# Stepwise redesign of a nanobody against an archaeal hydrogenase formation chaperone

## Sequences and site

The target is an archaeal chaperone of the HypC/HybG/HupF family, whose members assist hydrogenase maturation. The binder is a nanobody. Both chains are numbered sequentially along the sequences shown, so binder positions do not follow an antibody numbering scheme.

Target sequence: MCLAYPGKVVELKNKGAVALVDYGNQQREASNVLMHAKPGQWVLVQQKVIVQTLSKKEALESLDAWSEAAKEETKES

Starting binder sequence: EVQLQASGGGLVQAGGSLRLSCAASGSISGILSMAWYRQSPGKERELVAKSTPSRIIYADSVKGRFTISNDAAKNTVDLQMNSLKPEDTAVYYCNAVAPLAGPGPLRFADVWGQGTQVTVSS

All structures and outcomes here are computed, not measured: each verdict on binding rests on how a structure prediction model rated the interface. Whether any design binds in reality is unknown.

In the starting model, the site combines target loops (Y5, Y23, N25, Q26, A70, K71), a strand residue (R28) and helical residues (L60, L63, D64, W66, S67). Binder CDR1 places L32 against Y5, L63, W66 and S67, while S33 hydrogen-bonds to S67. In CDR2, T52 and S54 hydrogen-bond to D64, P53 packs on L60 and L63, and K50 forms a salt bridge with E68. CDR3 supplies the rest: the backbones of P99, L100, G102 and G104 bond to N25, Q26 and R28, L106 and F108 cover Y5 and its neighbors, and N95, V97 and D110 meet K71.

Each design below modifies the parent, the best design so far. Swaps are carried forward only when a design becomes the new parent.

## G30P/T52H

This design swaps G30 and T52, in CDR1 and CDR2. It is predicted to bind worse, and the parent stays. In the parent, G30 has only slight contact with Y5, G24 and N25, while T52 hydrogen-bonds to D64. The variant has no reliable modelled pose, so its new contacts cannot be read. Proline's rigidity may disturb CDR1, but the pair does not separate that from the loss of threonine.

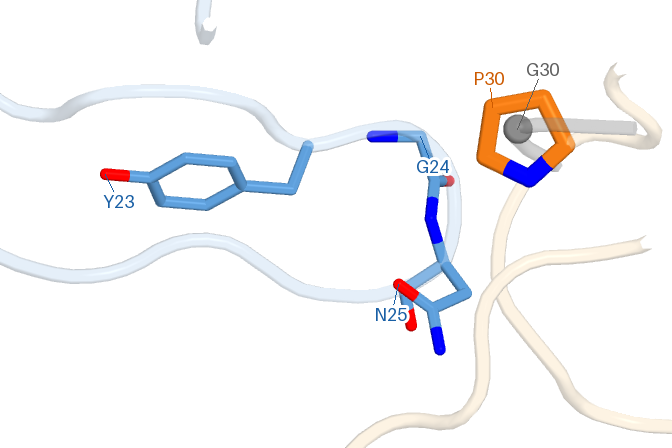
G30P modelled onto the parent's pose, with the old side chain gray, the new one orange and target residues Y23, G24 and N25 blue. Dashes in these pictures mark polar contacts in a single prediction; the text counts only contacts that most of the models share.

## F108D

Here a CDR3 aromatic becomes an acid. The design is predicted to bind worse, so F108 remains. The phenylalanine packs on the target's Y5, W66 and A70. No dependable pose shows what aspartate does instead. A likely reason is that, in this parent, a small charged group does not replace the lost nonpolar contact.

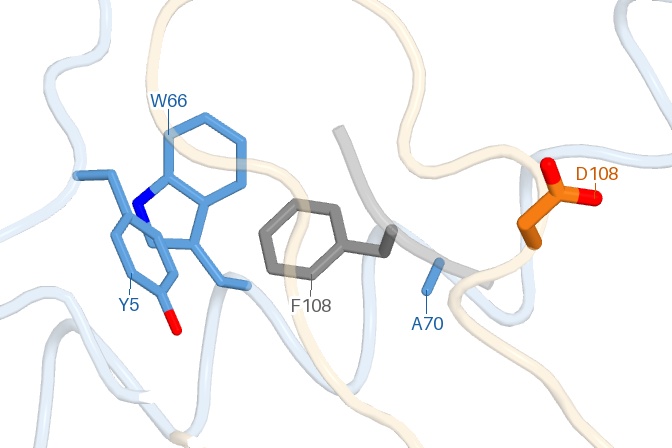
F108D modelled onto the parent's pose, near target residues Y5, W66 and A70.

## S54T

This CDR2 swap adds a methyl group while keeping the hydroxyl. It is predicted to bind about the same, and the parent is unchanged. S54 bonds to D64 through both backbone and side chain. T54 keeps the side-chain bond, loses the backbone one and gains packing on L60, E61 and D64. The extra packing probably offsets the lost bond.

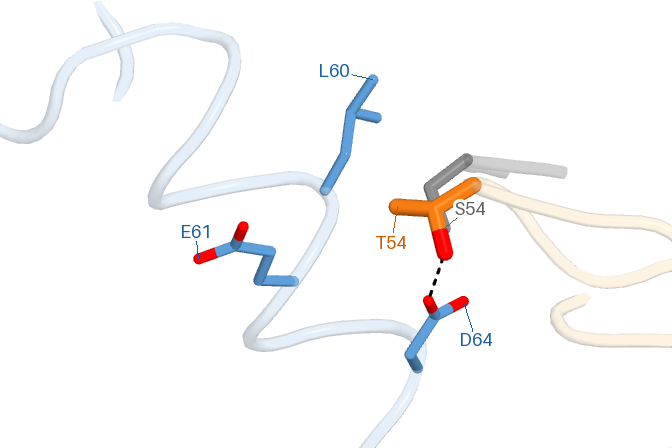
S54T beside target residues L60, E61 and D64.

## L32D/P53V/F108W/D110N

Four swaps span all three CDRs. Together they are predicted to bind worse, and none is kept. The parent's L32 packs on Y5, L63, W66 and S67, P53 on L60 and L63, and F108 on Y5, W66 and A70, while D110 forms a salt bridge with K71. The variant's pose is too uncertain to show replacements. Placing a charge at L32's greasy contact is a plausible cost, but no single swap can be blamed.

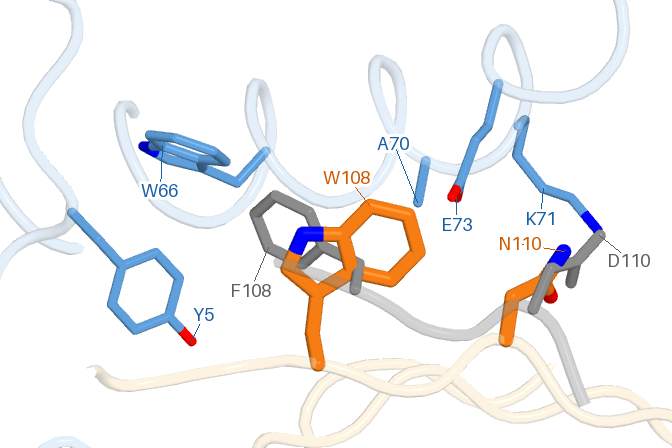
F108W and D110N modelled onto the parent's pose, near target residues Y5, W66, A70, K71 and E73.

## N95W

A polar CDR3 residue becomes a large aromatic one. The design is predicted to bind about the same, so N95 stays. N95 hydrogen-bonds to K71, whereas W95 packs on it. Elsewhere, D110 loses its salt bridge with K71, and the binder's K50 comes close to that same positive charge. The broad new contact may roughly compensate for the lost polar ones.

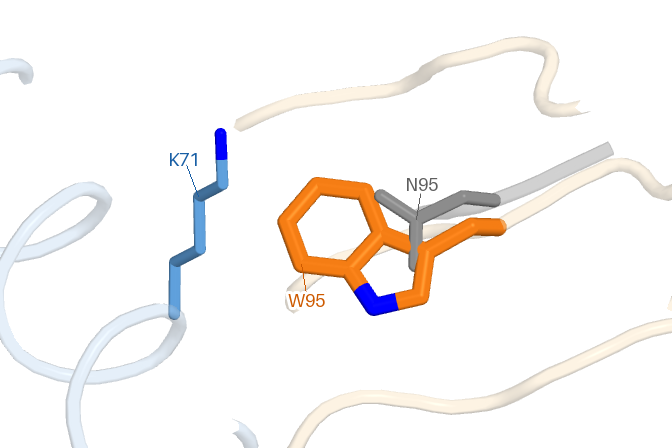
N95W beside target residue K71.

## L32K/P53D/V97F/G104R

These swaps introduce three charged residues and one aromatic. The combination is predicted to bind worse and is dropped. In the parent, L32 and P53 cover nonpolar helix residues, V97 packs on K71, and the backbone of G104 hydrogen-bonds to R28. No trustworthy pose shows what follows. Charges at positions 32 and 53 probably suit these nonpolar surroundings poorly, though the individual effects remain unresolved.

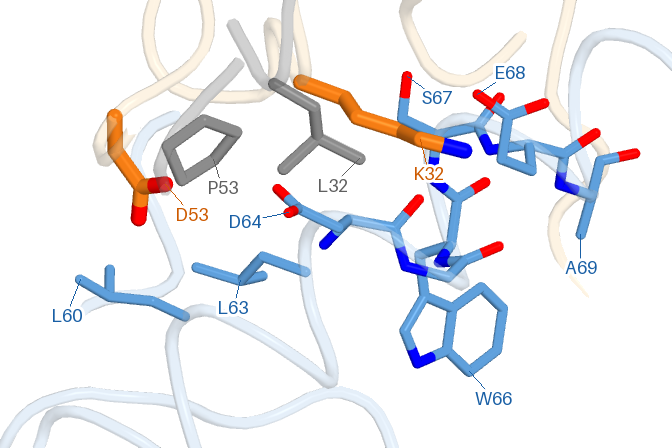
L32K and P53D modelled onto the parent's pose, near target residues L60, L63, D64, A65, W66, S67, E68 and A69.

## L32V/S54A

One swap shortens a hydrophobic side chain and the other removes a hydroxyl. The design is predicted to bind worse, leaving the parent in place. L32 touches Y5, L63, W66 and S67, and S54 bonds to D64 through side chain and backbone. The new arrangement is not confidently modelled. Valine may reach these neighbors less fully than leucine, but S54A changes at the same time.

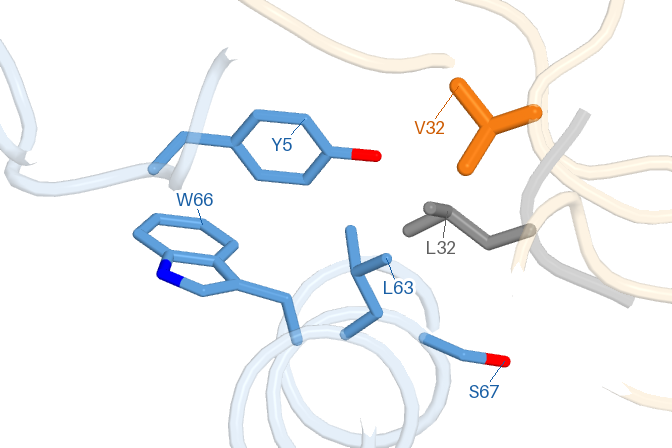
L32V near target residues Y5, L63, W66 and S67.

## S54K/G102A

Here CDR2 gains a long positive side chain and CDR3 loses a glycine. The design is predicted to bind worse, and both original residues remain. S54 bonds to D64, and the backbone of G102 bonds to the target's R28. Lysine's charge could in principle suit D64, yet no convincing pose shows such a pairing. Alanine's added bulk may hinder the loop, but the two effects cannot be separated.

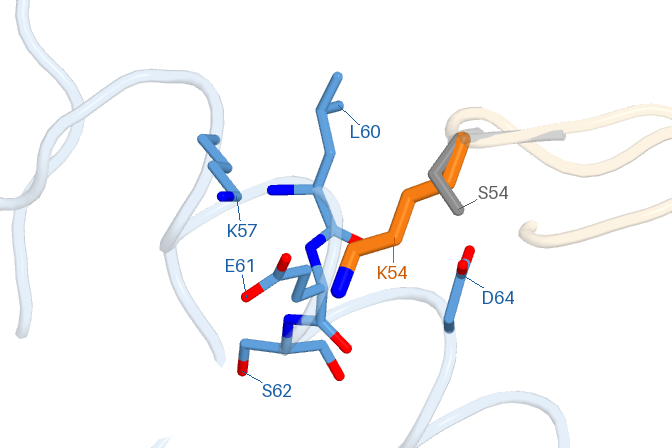
S54K modelled onto the parent's pose, near target residues K57, L60, E61, S62 and D64.

## D110R

This swap reverses a charge late in CDR3. It is predicted to bind about the same and is not carried forward. D110 packs on K71 and forms a salt bridge with it. R110 instead hydrogen-bonds to the backbone of S67, shares backbone bonds with K71 and E73, and packs on E72. V97, A109 and W112 also gain contacts, while N95, P99 and L100 lose hydrogen bonds. The gains and losses seem to balance, with the acidic E72 a reasonable neighbor for arginine.

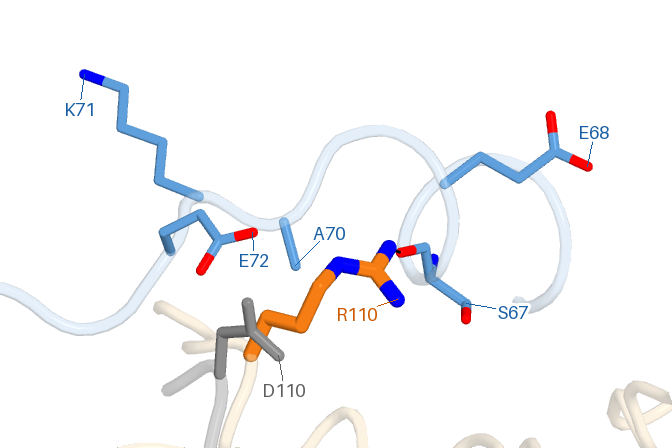
D110R near target residues S67, E68, A70, K71 and E72.

## G104D

Another CDR3 glycine is replaced, this time alone and by an acid. The design is predicted to bind about the same, so G104 stays. Its backbone bond to R28 disappears, and D104 finds no steady target contact. The backbone bonds of P99 to N25 and of L100 to N25 and Q26 are also lost. The contacts do not explain why the prediction holds level.

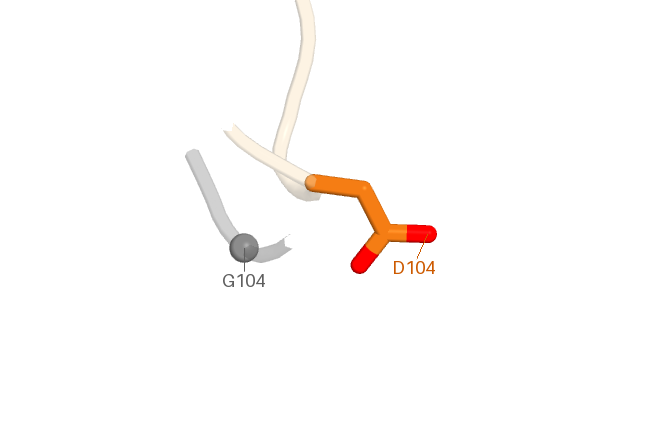
G104D with the parent's binder laid onto the new pose; no target residue is close enough to be drawn.

## S33T/P99L/F108D/D110Q

Four swaps combine here, one in CDR1 and three in CDR3. The design is predicted to bind far better and becomes the new parent, carrying all four forward. T33 keeps the hydrogen bond to S67. L99 exchanges contact with N25 for packing on Y5 and Y23. D108 now hydrogen-bonds to Y5 through side chain and backbone, and packs on Y5 and A70. Q110 gives up the salt bridge with K71 but shares backbone bonds with K71 and E73 and packs on E72.

V97 and A109 gain packing on A70 and E73, while L32 loses L63 and W66, and N95 loses its bond to K71. F108D alone was predicted to be worse, so its value appears to depend on its companions. A leucine against two tyrosines is chemically sensible, but the gain belongs to the set.

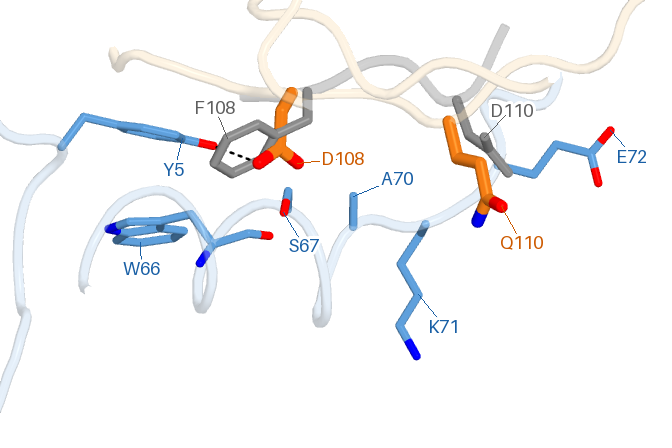
F108D and D110Q near target residues Y5, W66, S67, A70, K71 and E72.

## P53S

A CDR2 proline gives way to a small polar residue. The design is predicted to bind far worse, so P53 is retained. In the new parent, P53 packs on L60, L63 and D64. The serine variant lacks a reliable pose, but the swap stands alone, so the predicted loss can be assigned to it. Serine probably offers too little nonpolar surface for the two leucines.

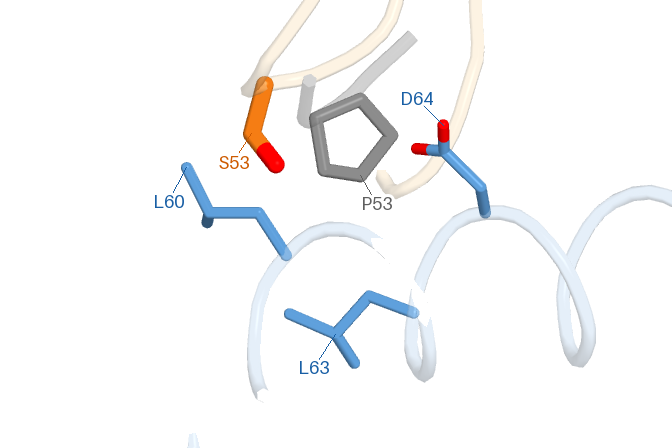
P53S modelled onto the parent's pose, near target residues L60, L63 and D64.

## G30R/S54A

This pair adds a long charged side chain in CDR1 and removes a hydroxyl in CDR2. It is predicted to bind better, and both swaps enter the new parent. G30 had no steady contact, whereas R30 packs on Y23 and G24. A54 loses the side-chain bond to D64 but keeps the backbone bond and packs on L60 and E61.

I28 gains a backbone bond to N25, and R55 a salt bridge with E61. P53 loses contact with D64, and L99 with Y23. Greater reach at position 30 may help, but the pair leaves credit undivided.

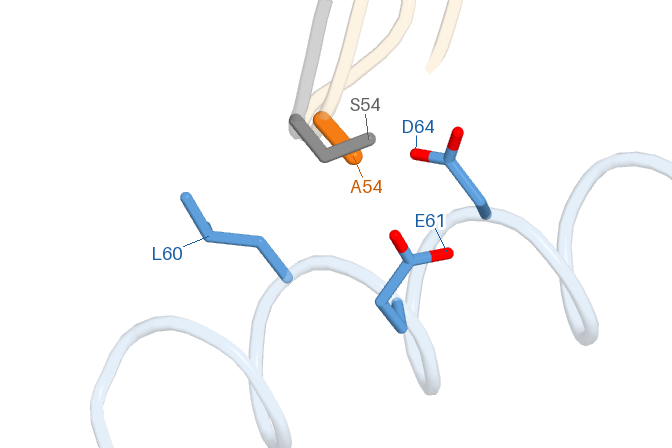
S54A near target residues L60, E61 and D64.

## L100A

A large CDR3 hydrophobic is cut back to a methyl group. The design is predicted to bind far worse, and L100 remains. The parent's L100 bonds to Q26 through its backbone; A100 has only marginal contact with N25. Bonds from I28 and S29 to Y23 and N25 vanish too, while Y37 gains one to K71. Leucine's bulk may help hold the loops in place, since the damage extends beyond its own contact.

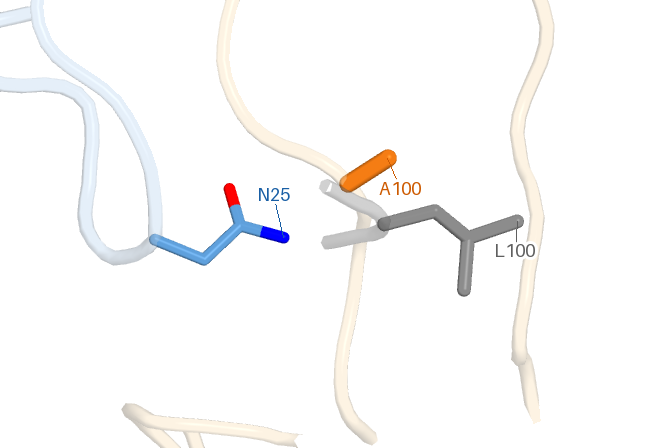
L100A near target residue N25.

## R30Q

Position 30 changes again, from a charged side chain to a neutral polar one. The design is predicted to bind better and becomes the new parent. R30 packs on Y23 and G24; Q30 instead hydrogen-bonds to the backbone of Y23. L99 also regains its packing on Y23. Because this swap is alone, the predicted gain is its own, and glutamine's polar group plausibly suits the exposed backbone.

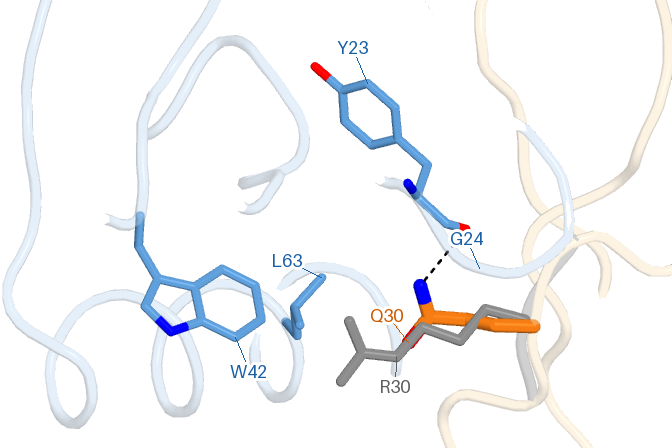
R30Q near target residues Y23, G24, W42 and L63.

## Q30F/L99P/A109G/V111I

Four swaps alter CDR1 and CDR3 together. The design is predicted to bind far worse, and none is retained. Q30 bonds to the backbone of Y23, L99 packs on Y5 and Y23, and A109 and V111 pack on E73. No credible pose shows what replaces them. Phenylalanine cannot offer glutamine's side-chain hydrogen bond, but the loss cannot be pinned on one swap.

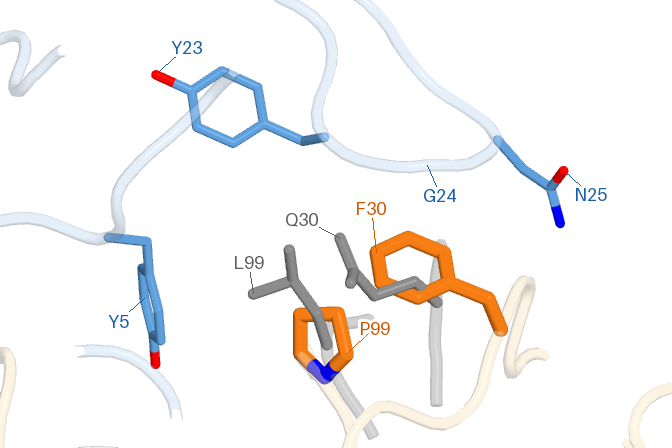
Q30F and L99P modelled onto the parent's pose, near target residues Y5, Y23, G24 and N25.

## Final design

The best design is therefore the R30Q parent. Relative to the start it carries G30Q/S33T/S54A/P99L/F108D/D110Q, and it is predicted to bind far better.

Final binder sequence: EVQLQASGGGLVQAGGSLRLSCAASGSISQILTMAWYRQSPGKERELVAKSTPARIIYADSVKGRFTISNDAAKNTVDLQMNSLKPEDTAVYYCNAVALLAGPGPLRDAQVWGQGTQVTVSS

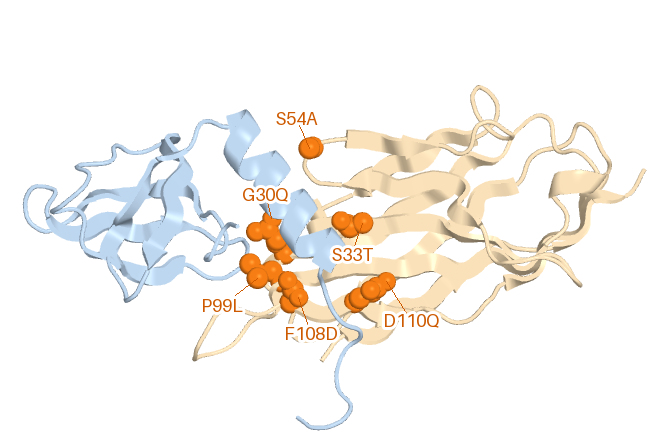
The whole final complex, with the target pale blue, the binder pale orange and the side chains that differ from the start shown as orange spheres.

## What this target wants from a binder

The predictions favor a compact nonpolar residue at position 53, facing L60 and L63. Proline is the clearest requirement there: serine alone is far worse, and valine and aspartate appear only in losing combinations. Nearby, T52 and the backbone of A54 bond to D64, while R55 pairs with the acidic E61 and D64. Position 54 tolerates threonine, and alanine succeeds in one pair but not another.

In CDR1, position 30 favors a side chain that hydrogen-bonds to the backbone of Y23. Glutamine improves on arginine there, while proline and phenylalanine occur only in losing sets. In CDR3, leucine at 100 matters strongly, and leucine at 99 suits Y5 and Y23 within the successful set. L106, never varied, packs on the same tyrosines and R28.

Position 108 depends on context: aspartate fails alone in the starting design, yet bonds to Y5 in the improved one. At 110, the salt bridge with K71 looks dispensable; glutamine belongs to the successful set, and arginine is neutral. The predictions advise against trimming L100 or replacing P53, and suggest caution with charges at position 32, which were tried only in losing groups.